Tuning a nanobody against a Victivallales tail terminator

The starting design is a 117-residue nanobody that sits across helices and a stretch of strand on the tail terminator from Victivallales, holding on mainly through its CDR2 and CDR3 loops. All structures and binding effects here come from computation rather than measurement.

Target sequence: MSAVAIERVLTQWTAEVLGRTVDTDICRGGIPAGKKNFVSVMLGGEIPDSRIGPRTWNLQILGRFVSRDDALEMLDRLAGAVPFYDLETGGVRIVSLVPRGGGEPYPAGGNGALGWNASANFEVSALLTNPDR

Starting nanobody: DVQLVESGGGVVQPGGSLRLSCVASGYSLSSFIVGWYRQAPGKEREKVAHILPSGMTGYADSAKGRFTISRDESKNTVYLQMNSLRPEDTAAYYCRAEDKRRGLDYWGQGTLVTVSS

Computed backbone of the complex, before any changes:
């Protein structure tokens, strides 16, 4: 079942919000080794929920940048793009995207030799919109 | 250069509807994040809705369920359909077109919406 579909939709959404291009300077599943000015979108484990309806996951959007200011810019842009509601594309409906942590950038590699990281973390509620499945 | 011209504002009674238009010249809006913002007297400007290049849309809590943003690429125009209008929707409404990759950021001059009984 399609956590991959949800992750793909959210990666495209993130790319458009940040003005980035999937597979060039943003991707799913982690920042390639040694890359800076790069963003990663990872859908984490599903959050167990007894309700019938939208299912819930953790989402991390992680960026690594040369400067701390660029990392802050990513966080600011993501905050300004939330809230959104009723996003439906690619057989997926994103019902809500609720901030659940992240914030201040931190140095990568202990002393910042690998740049500056920042993370935006969310709780995602979503449905698959294929009614025959 | 892009010029954005908003229109469609006016005076309407509570519960009424208006459709705002933002017409662009210069660049196709299809590559831009296009948003509607509003500013009521004495308040800060706030985002109401946006449409992304792919057509994905987003709305502020205050607009959800009542407002719809859409794009007509053949007319290089983005619309905001506003239904079930309330007095608190009274504001100047601004269109913004932004292309982050090219570092472009344009605003229109605004169109006034007044909702009063």
């Amino acid at each position: 079942m399609s956590a991959v579909a949800i992750e793909r939709v959210l990666t495209q959404w993130t790319a458009e919000v940040l003005g980035r291009t999937v597979d060039t300077d943003i991707c799913r599943g982690g920042i390639p080794a040694g890359k800076k000015n790069f963003v990663s979108v990872m859908l984490g484990g599903e959050i167990p929920d007894s309700r019938i309806g939208p299912r819930t996951w953790n989402l991390q959007i992680l960026g690594r940048f040369v400067s701390r200011d660029d990392a802050l810019e990513m966080l600011d842009r993501l905050a300004g793009a939330v809230p959104f509601y009723d996003l439906e594309t690619g057989g997926v409906r994103i019902v809500s995207l609720v901030p659940r942590g992240g914030g201040e950038p931190y140095p990568a590699g202990g002393n910042g030799a690998l740049g500056w990281n920042a993370s935006a973390n969310f709780e995602v509620s979503a449905l698959l919109t294929n009614p025959d499945r | 250069d892009v010029q954005l011209v908003e229109s469609g504002g006016g005076v309407v009674q509570p519960g009424g509807s208006l459709r705002l238009s933002c017409v662009a010249s210069g660049y196709s809006l299809s590559s831009f994040i296009v948003g509607w913002y509003r500013q009521a007297p004495g308040k800060e400007r706030e985002k109401v809705a946006h449409i992304l290049p792919s057509g994905m849309t987003g709305y502020a809590d205050s607009a959800k369920g009542r407002f719809t943003i859409s794009r007509d690429e053949s007319k290089n125009t983005v619309y905001l359909q506003m239904n079930s209008l309330r007095p608190e929707d009274t504001a100047a409404y601004y269109c913004r077109a932004e292309d982050k990759r090219r570092g472009l950021d344009y605003w229109g001059q605004g169109t006034l919406v007044t909702v009063s009984s």

Residues are numbered sequentially along each chain, not by an antibody scheme. In the binder's CDR2, L52, P53 and S54 gather around the target's helical E16, while M56 lies against target Q12, W13, L87 and T89. In CDR3, E98 and K100 meet target R77 on another helix, and R101 reaches the target loop from G19 to T21. Every replacement below is in the binder, and each trial builds on the current lead, the best design so far.

Trial 1 makes Y59->R + K100->M. Y59 only grazes target P83, F84 and Y85. K100 rests on target L18, G19 and the like-charged R77, and forms a salt bridge with E73. Is binding preserved in this variant?

Result: Preserved and improved, by prediction, and this becomes the current lead. R59 forms a salt bridge with target D86, and M100 lies against target R77. The new charge pair and the relief of repulsion could both help, but their shares cannot be separated.

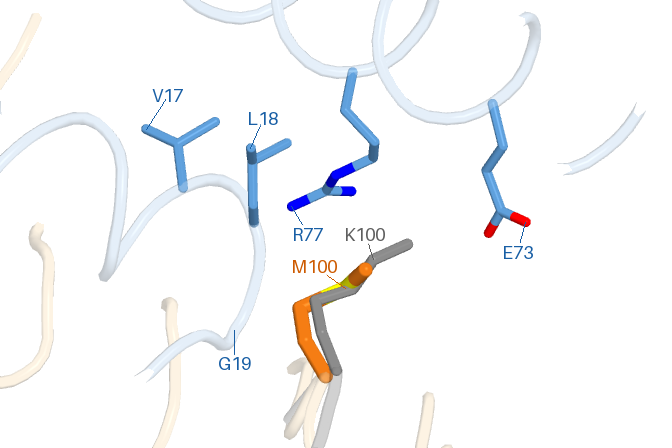
Binder K100->M, with the old side chain gray, the new one orange, and target V17, L18, G19, E73 and R77 blue. The close-ups each come from a single predicted structure, whose polar contacts are dashed; some don't hold up in repeat predictions, and the text doesn't count them.

Trial 2 makes G58->S + R101->H. G58 skims the target strand from F84 to D86, while R101 hydrogen bonds to target T21 and the backbone of G19 and R20. True or false: this pair strengthens binding?

Result: False; predicted binding gets much weaker. No reliable bound arrangement emerges, so it is only an inference that histidine is too short to keep arginine's hydrogen bonds.

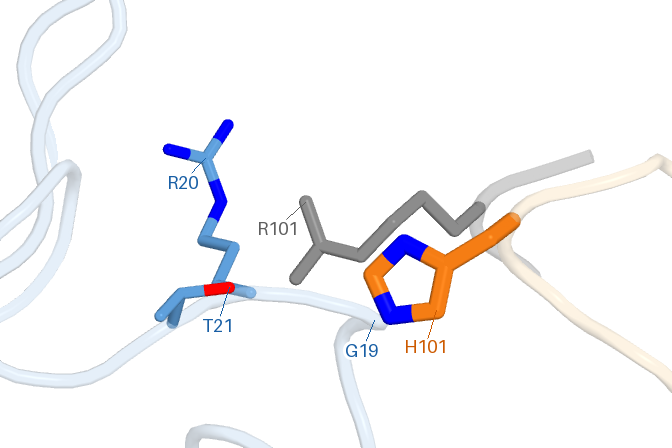
Binder R101->H beside target G19, R20 and T21.

Trial 3 makes T57->L + R59->Y. T57 lightly brushes target F84 through L87, and R59 pairs with target D86. Should I prioritize this variant when choosing binders to make?

Result: No, deprioritize it; predicted binding falls sharply. L57 makes little contact. Y59 forms a backbone hydrogen bond with target Y85, which binder D61 now touches too, but these gains may not repay the lost salt bridge.

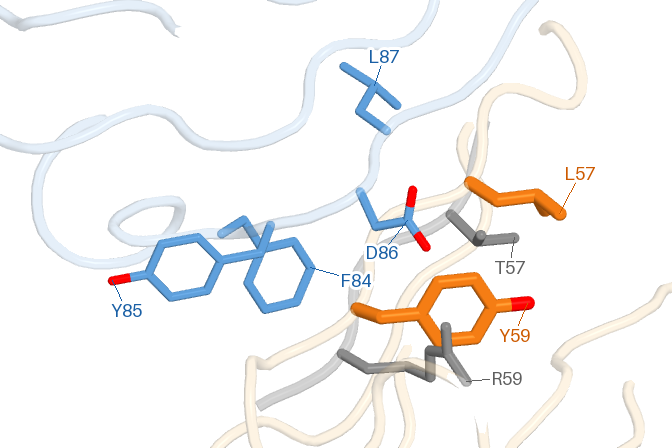
Binder T57->L + R59->Y along target F84, Y85, D86 and L87.

Trial 4 makes I33->V + R59->M. I33, in CDR1, is at the fringe of target E16, V17 and R77, and R59 supplies the charge opposite target D86. What happens to binding?

Result: It is predicted to deteriorate badly, and the binder's placement becomes uncertain. Methionine is long but neutral, so losing the salt bridge is a plausible cause, though the smaller valine may contribute.

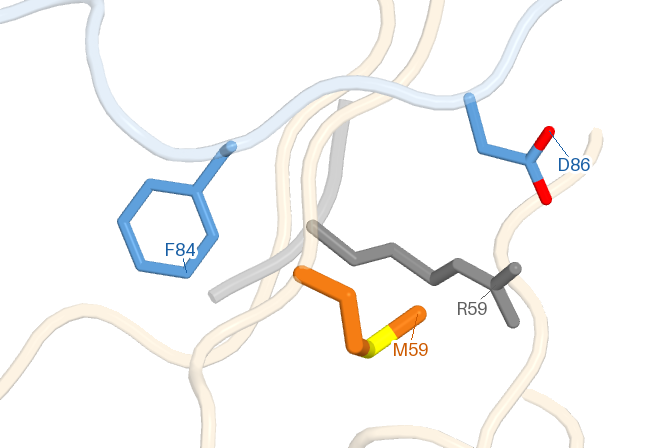
Binder R59->M near target F84 and D86.

Trial 5 makes I33->S + L52->Y. I33 has only marginal contacts, while L52 leans on target E16. Would this variant outcompete the current lead?

Result: No, it is predicted to lose. S33 hardly reaches target E16, whereas Y52 hydrogen bonds to target W13 and lies against W13, E16 and V17. These richer contacts do not explain the decline.

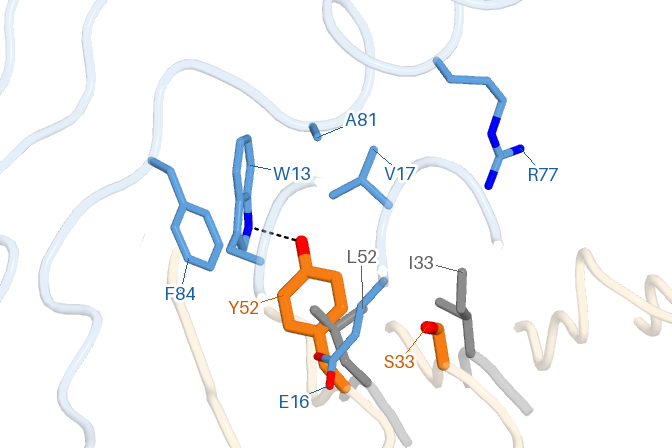
Binder I33->S + L52->Y with target W13, E16, V17, R77, A81 and F84.

Trial 6 makes S54->E + G58->S. S54 hydrogen bonds to target E16 through both backbone and side chain, and G58 sits just off the target strand. Could this pair weaken the interaction?

Result: Yes, it is expected to weaken it greatly, with no dependable model of the complex. A glutamate beside target E16 would plausibly trade a hydrogen bond for charge repulsion, although S58 may also cost something.

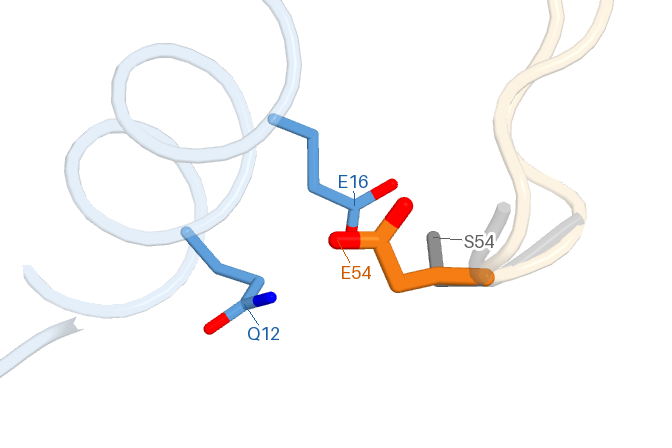
Binder S54->E, overlaid on the earlier design's pose, near target Q12 and E16.

Trial 7 makes T57->V + G58->S. Both original residues run loosely alongside target F84, Y85 and D86. Is binding preserved?

Result: No, predicted binding is greatly reduced, and the binder finds no convincing position. S58 has now appeared in three poor variants, which casts suspicion on it without isolating its effect.

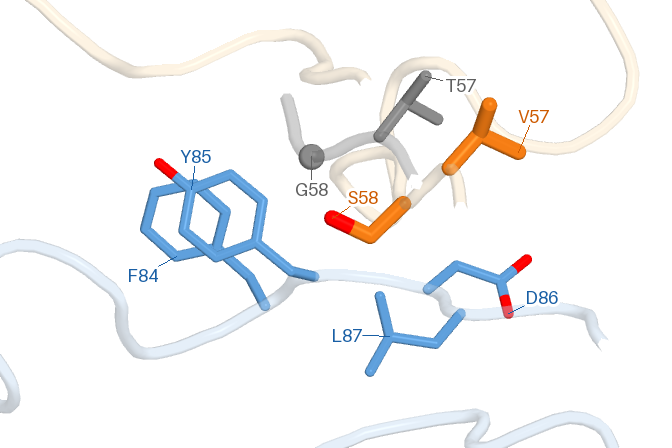
Binder T57->V + G58->S beside target F84, Y85, D86 and L87.

Trial 8 makes I33->L + E98->Q. I33 only just reaches the target helices, while E98 forms a salt bridge with target R77. True or false: these replacements strengthen binding?

Result: False; computed binding gets far weaker, and there is no trustworthy complex to inspect. Glutamine gives up the charge and leucine changes the branching, but the loss cannot be pinned on either.

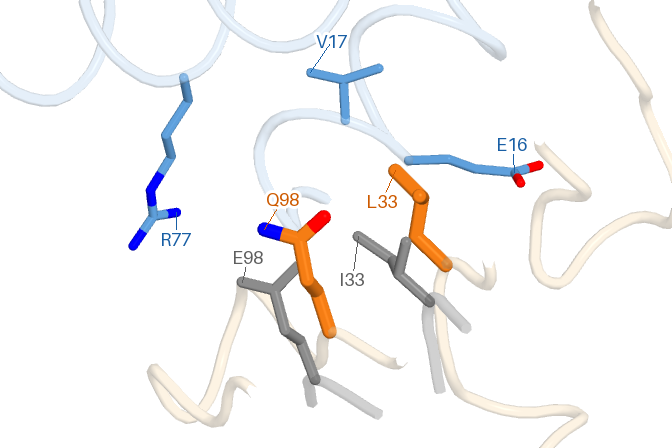
Binder I33->L + E98->Q with target E16, V17 and R77.

Trial 9 makes P53->G + R59->Y. P53 rests against target E16, and R59 pairs with target D86. Should I put this variant high on my list?

Result: No, move it down; predicted binding drops steeply, leaving the placement unresolved. Glycine may loosen a loop that proline holds in shape, and tyrosine cannot supply the salt bridge.

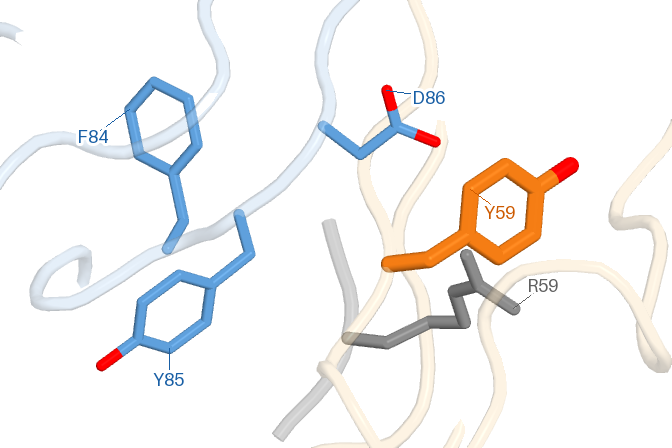
Binder R59->Y beside target F84, Y85 and D86.

Trial 10 makes G58->E alone. The glycine, having no side chain, makes scant contact with target F84, Y85 and D86. What happens to binding when glutamate takes its place?

Result: Modelled binding deteriorates severely, with no clear bound arrangement. Here one replacement is responsible. A negative charge probably sits poorly between the target's hydrophobic F84 and acidic D86.

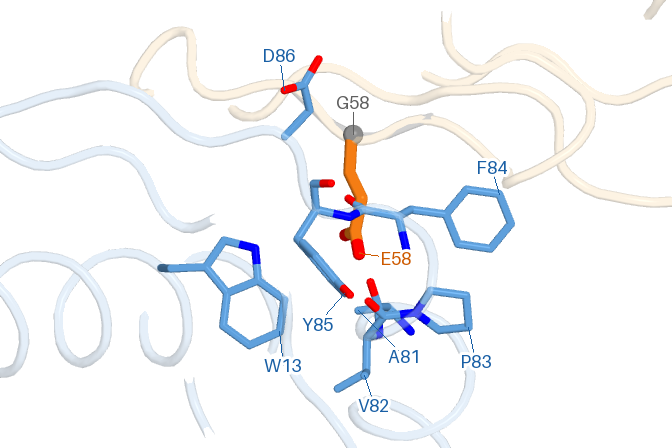
Binder G58->E, overlaid on the earlier design's pose, with target W13 and A81 through D86.

Trial 11 makes T57->N + R101->P. T57 brushes the target strand, and R101 hydrogen bonds along target G19, R20 and T21. Would this variant beat the current lead for the target?

Result: No, it is predicted to lose by a wide margin, and its position is uncertain. Proline cannot make arginine's hydrogen bonds and may bend CDR3, while the part played by N57 is unknown.

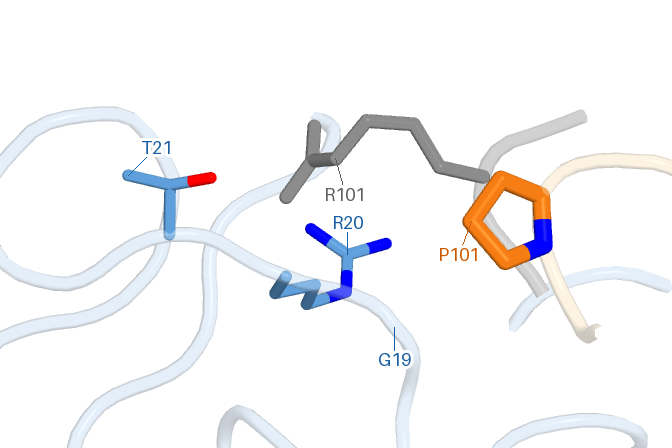
Binder R101->P at target G19, R20 and T21.

Trial 12 makes L52->Y alone, exchanging the leucine that lies against target E16 for a larger aromatic residue. Could it weaken the interaction?

Result: Yes, the prediction is that it does. Y52 again hydrogen bonds to target W13 and covers W13, E16 and V17, so the contacts offer no explanation. In this lead, tyrosine is unfavorable even without the S33 of trial 5.

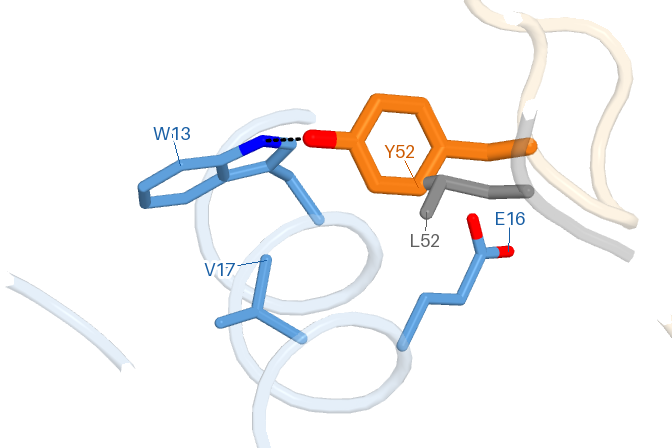
Binder L52->Y against target W13, E16 and V17.

Trial 13 makes S54->Y + E98->Q. S54 hydrogen bonds to target E16, and E98 pairs with target R77. Is binding preserved?

Result: No, it is heavily reduced in the prediction, which yields no credible complex. A bulky ring may not fit where serine approaches the helix so closely, though the two replacements are not separated.

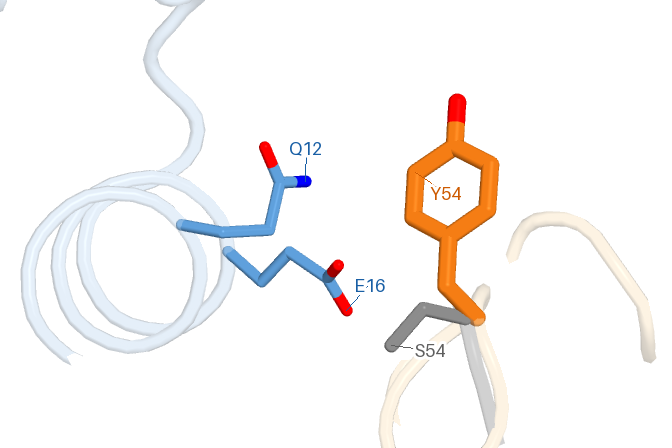
Binder S54->Y, overlaid on the earlier design's pose, near target Q12 and E16.

Trial 14 makes S54->T + M56->L. S54 holds target E16, while M56 nestles against target Q12, W13 and L87. True or false: this pair strengthens binding?

Result: False; predicted binding gets much weaker, and the binder cannot be placed with confidence. Both replacements keep the general chemistry but add a branch, suggesting that shape matters at one or both positions.

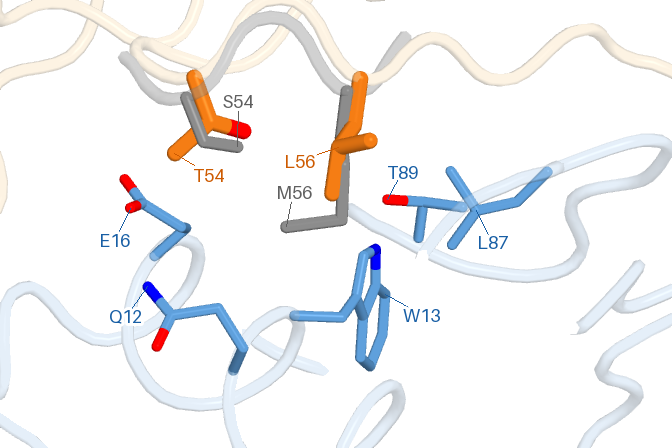
Binder S54->T + M56->L among target Q12, W13, E16, L87 and T89.

Trial 15 makes G58->V + E98->Q. G58 scarcely meets target F84, Y85 and D86, and E98 has its salt bridge to target R77. Should I prioritize this variant?

Result: Yes, prioritize it; predicted binding rises, and it becomes the current lead. V58 settles against target F84 and L87, while Q98 has no lasting target contact. Elsewhere, binder K47 hydrogen bonds to the backbone of target G80, L52 reaches target W13, and R59 adds a backbone hydrogen bond with target Y85. Valine plausibly fills a hydrophobic patch that serine and glutamate did not suit, though neither replacement is tested alone.

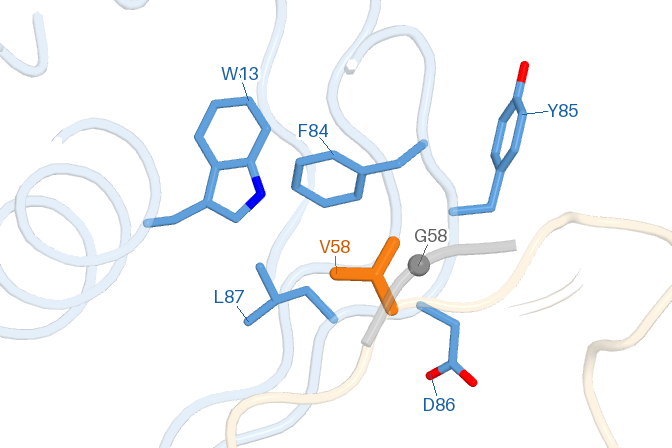
Binder G58->V with target W13, F84, Y85, D86 and L87.

Trial 16 makes L52->K + R59->L. L52 now touches target W13 and E16. R59 engages target Y85 and D86, although it also lies near the target's positive R93. What happens to binding?

Result: It is expected to deteriorate greatly, and no reliable placement remains. Leucine removes the salt bridge, and lysine puts a charge where a hydrophobic side chain sat. Either could be responsible.

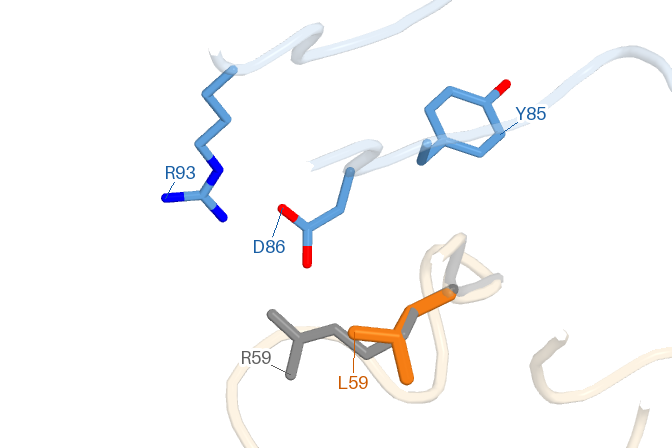
Binder R59->L, overlaid on the earlier design's pose, near target Y85, D86 and R93.

Trial 17 makes M100->I. M100 lies against target V17 and R77, and its backbone hydrogen bonds to that arginine. Would this variant outcompete the current lead?

Result: No, it is expected to lose. I100 touches target G19 and R77, but the V17 contact and the hydrogen bond are gone. The flexible, unbranched methionine probably fits between the helices better.

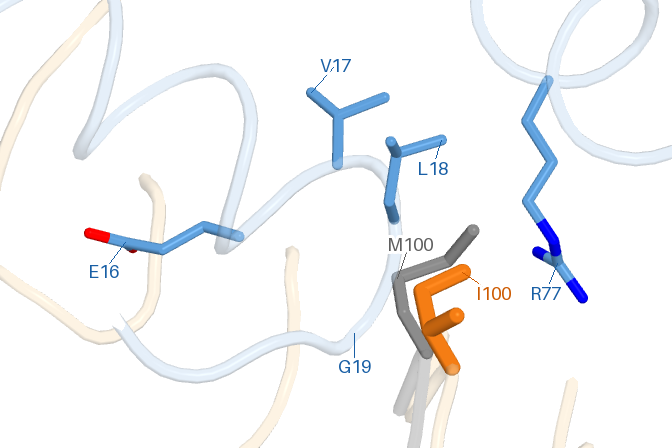
Binder M100->I with target E16, V17, L18, G19 and R77.

Trial 18 makes L52->Y in the current lead, where the leucine rests on target W13 and E16. Could it weaken the interaction?

Result: Unlikely; it is predicted to strengthen it greatly, and the replacement is kept. Y52 hydrogen bonds to target W13 and spreads over W13, E16 and V17. In the binder's framework, K47 gains a hydrogen bond to the backbone of target V82, and K64 meets target Y85. Tyrosine has the same partners as in trial 12, yet the outcome reverses, and the only sequence differences are V58 and Q98. Those may seat the binder so that the ring fits without a cost elsewhere.

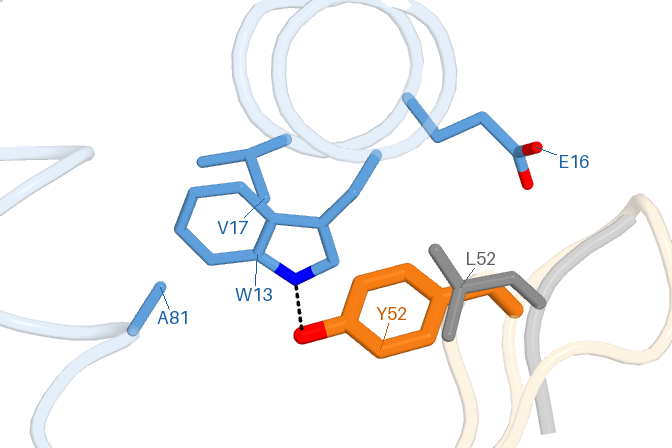
Binder L52->Y with target W13, E16, V17 and A81.

The best design overall carries L52->Y + G58->V + Y59->R + E98->Q + K100->M. It is predicted to bind far better than the start, and its interface is modelled with confidence.

Final nanobody: DVQLVESGGGVVQPGGSLRLSCVASGYSLSSFIVGWYRQAPGKEREKVAHIYPSGMTVRADSAKGRFTISRDESKNTVYLQMNSLRPEDTAAYYCRAQDMRRGLDYWGQGTLVTVSS

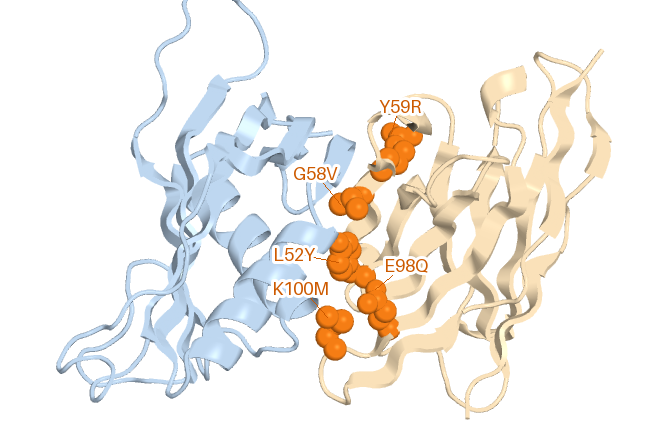
The whole final complex, with the target pale blue, the binder pale orange and the side chains that differ from the start as orange spheres.

For this target, the predictions favor a CDR2 that engages both helix and strand. Along the strand, they favor a compact hydrophobic residue at binder position 58, against target F84 and L87, and arginine at 59, opposite target D86. Along the helix, they favor keeping binder P53 and the small hydrogen bonding S54 at target E16, with flexible M56 spanning target W13 and L87. Tyrosine at binder position 52 suits target W13, but is favored only with V58 and Q98 present. In CDR3, the preference is for neutral, unbranched M100 against target V17 and R77, and long, polar R101 at the target's G19 to T21 loop. A salt bridge from binder position 98 appears dispensable.

The clearest things to avoid in the binder, by prediction, are glutamate at 58 and isoleucine at 100, each tested alone. Variants that put serine at 58 or replace I33, P53, S54, M56, T57, R59 or R101 also fare poorly, although that evidence comes from paired replacements. The predictions favor leaving those residues in place and building hydrophobic contact around target W13, F84 and L87.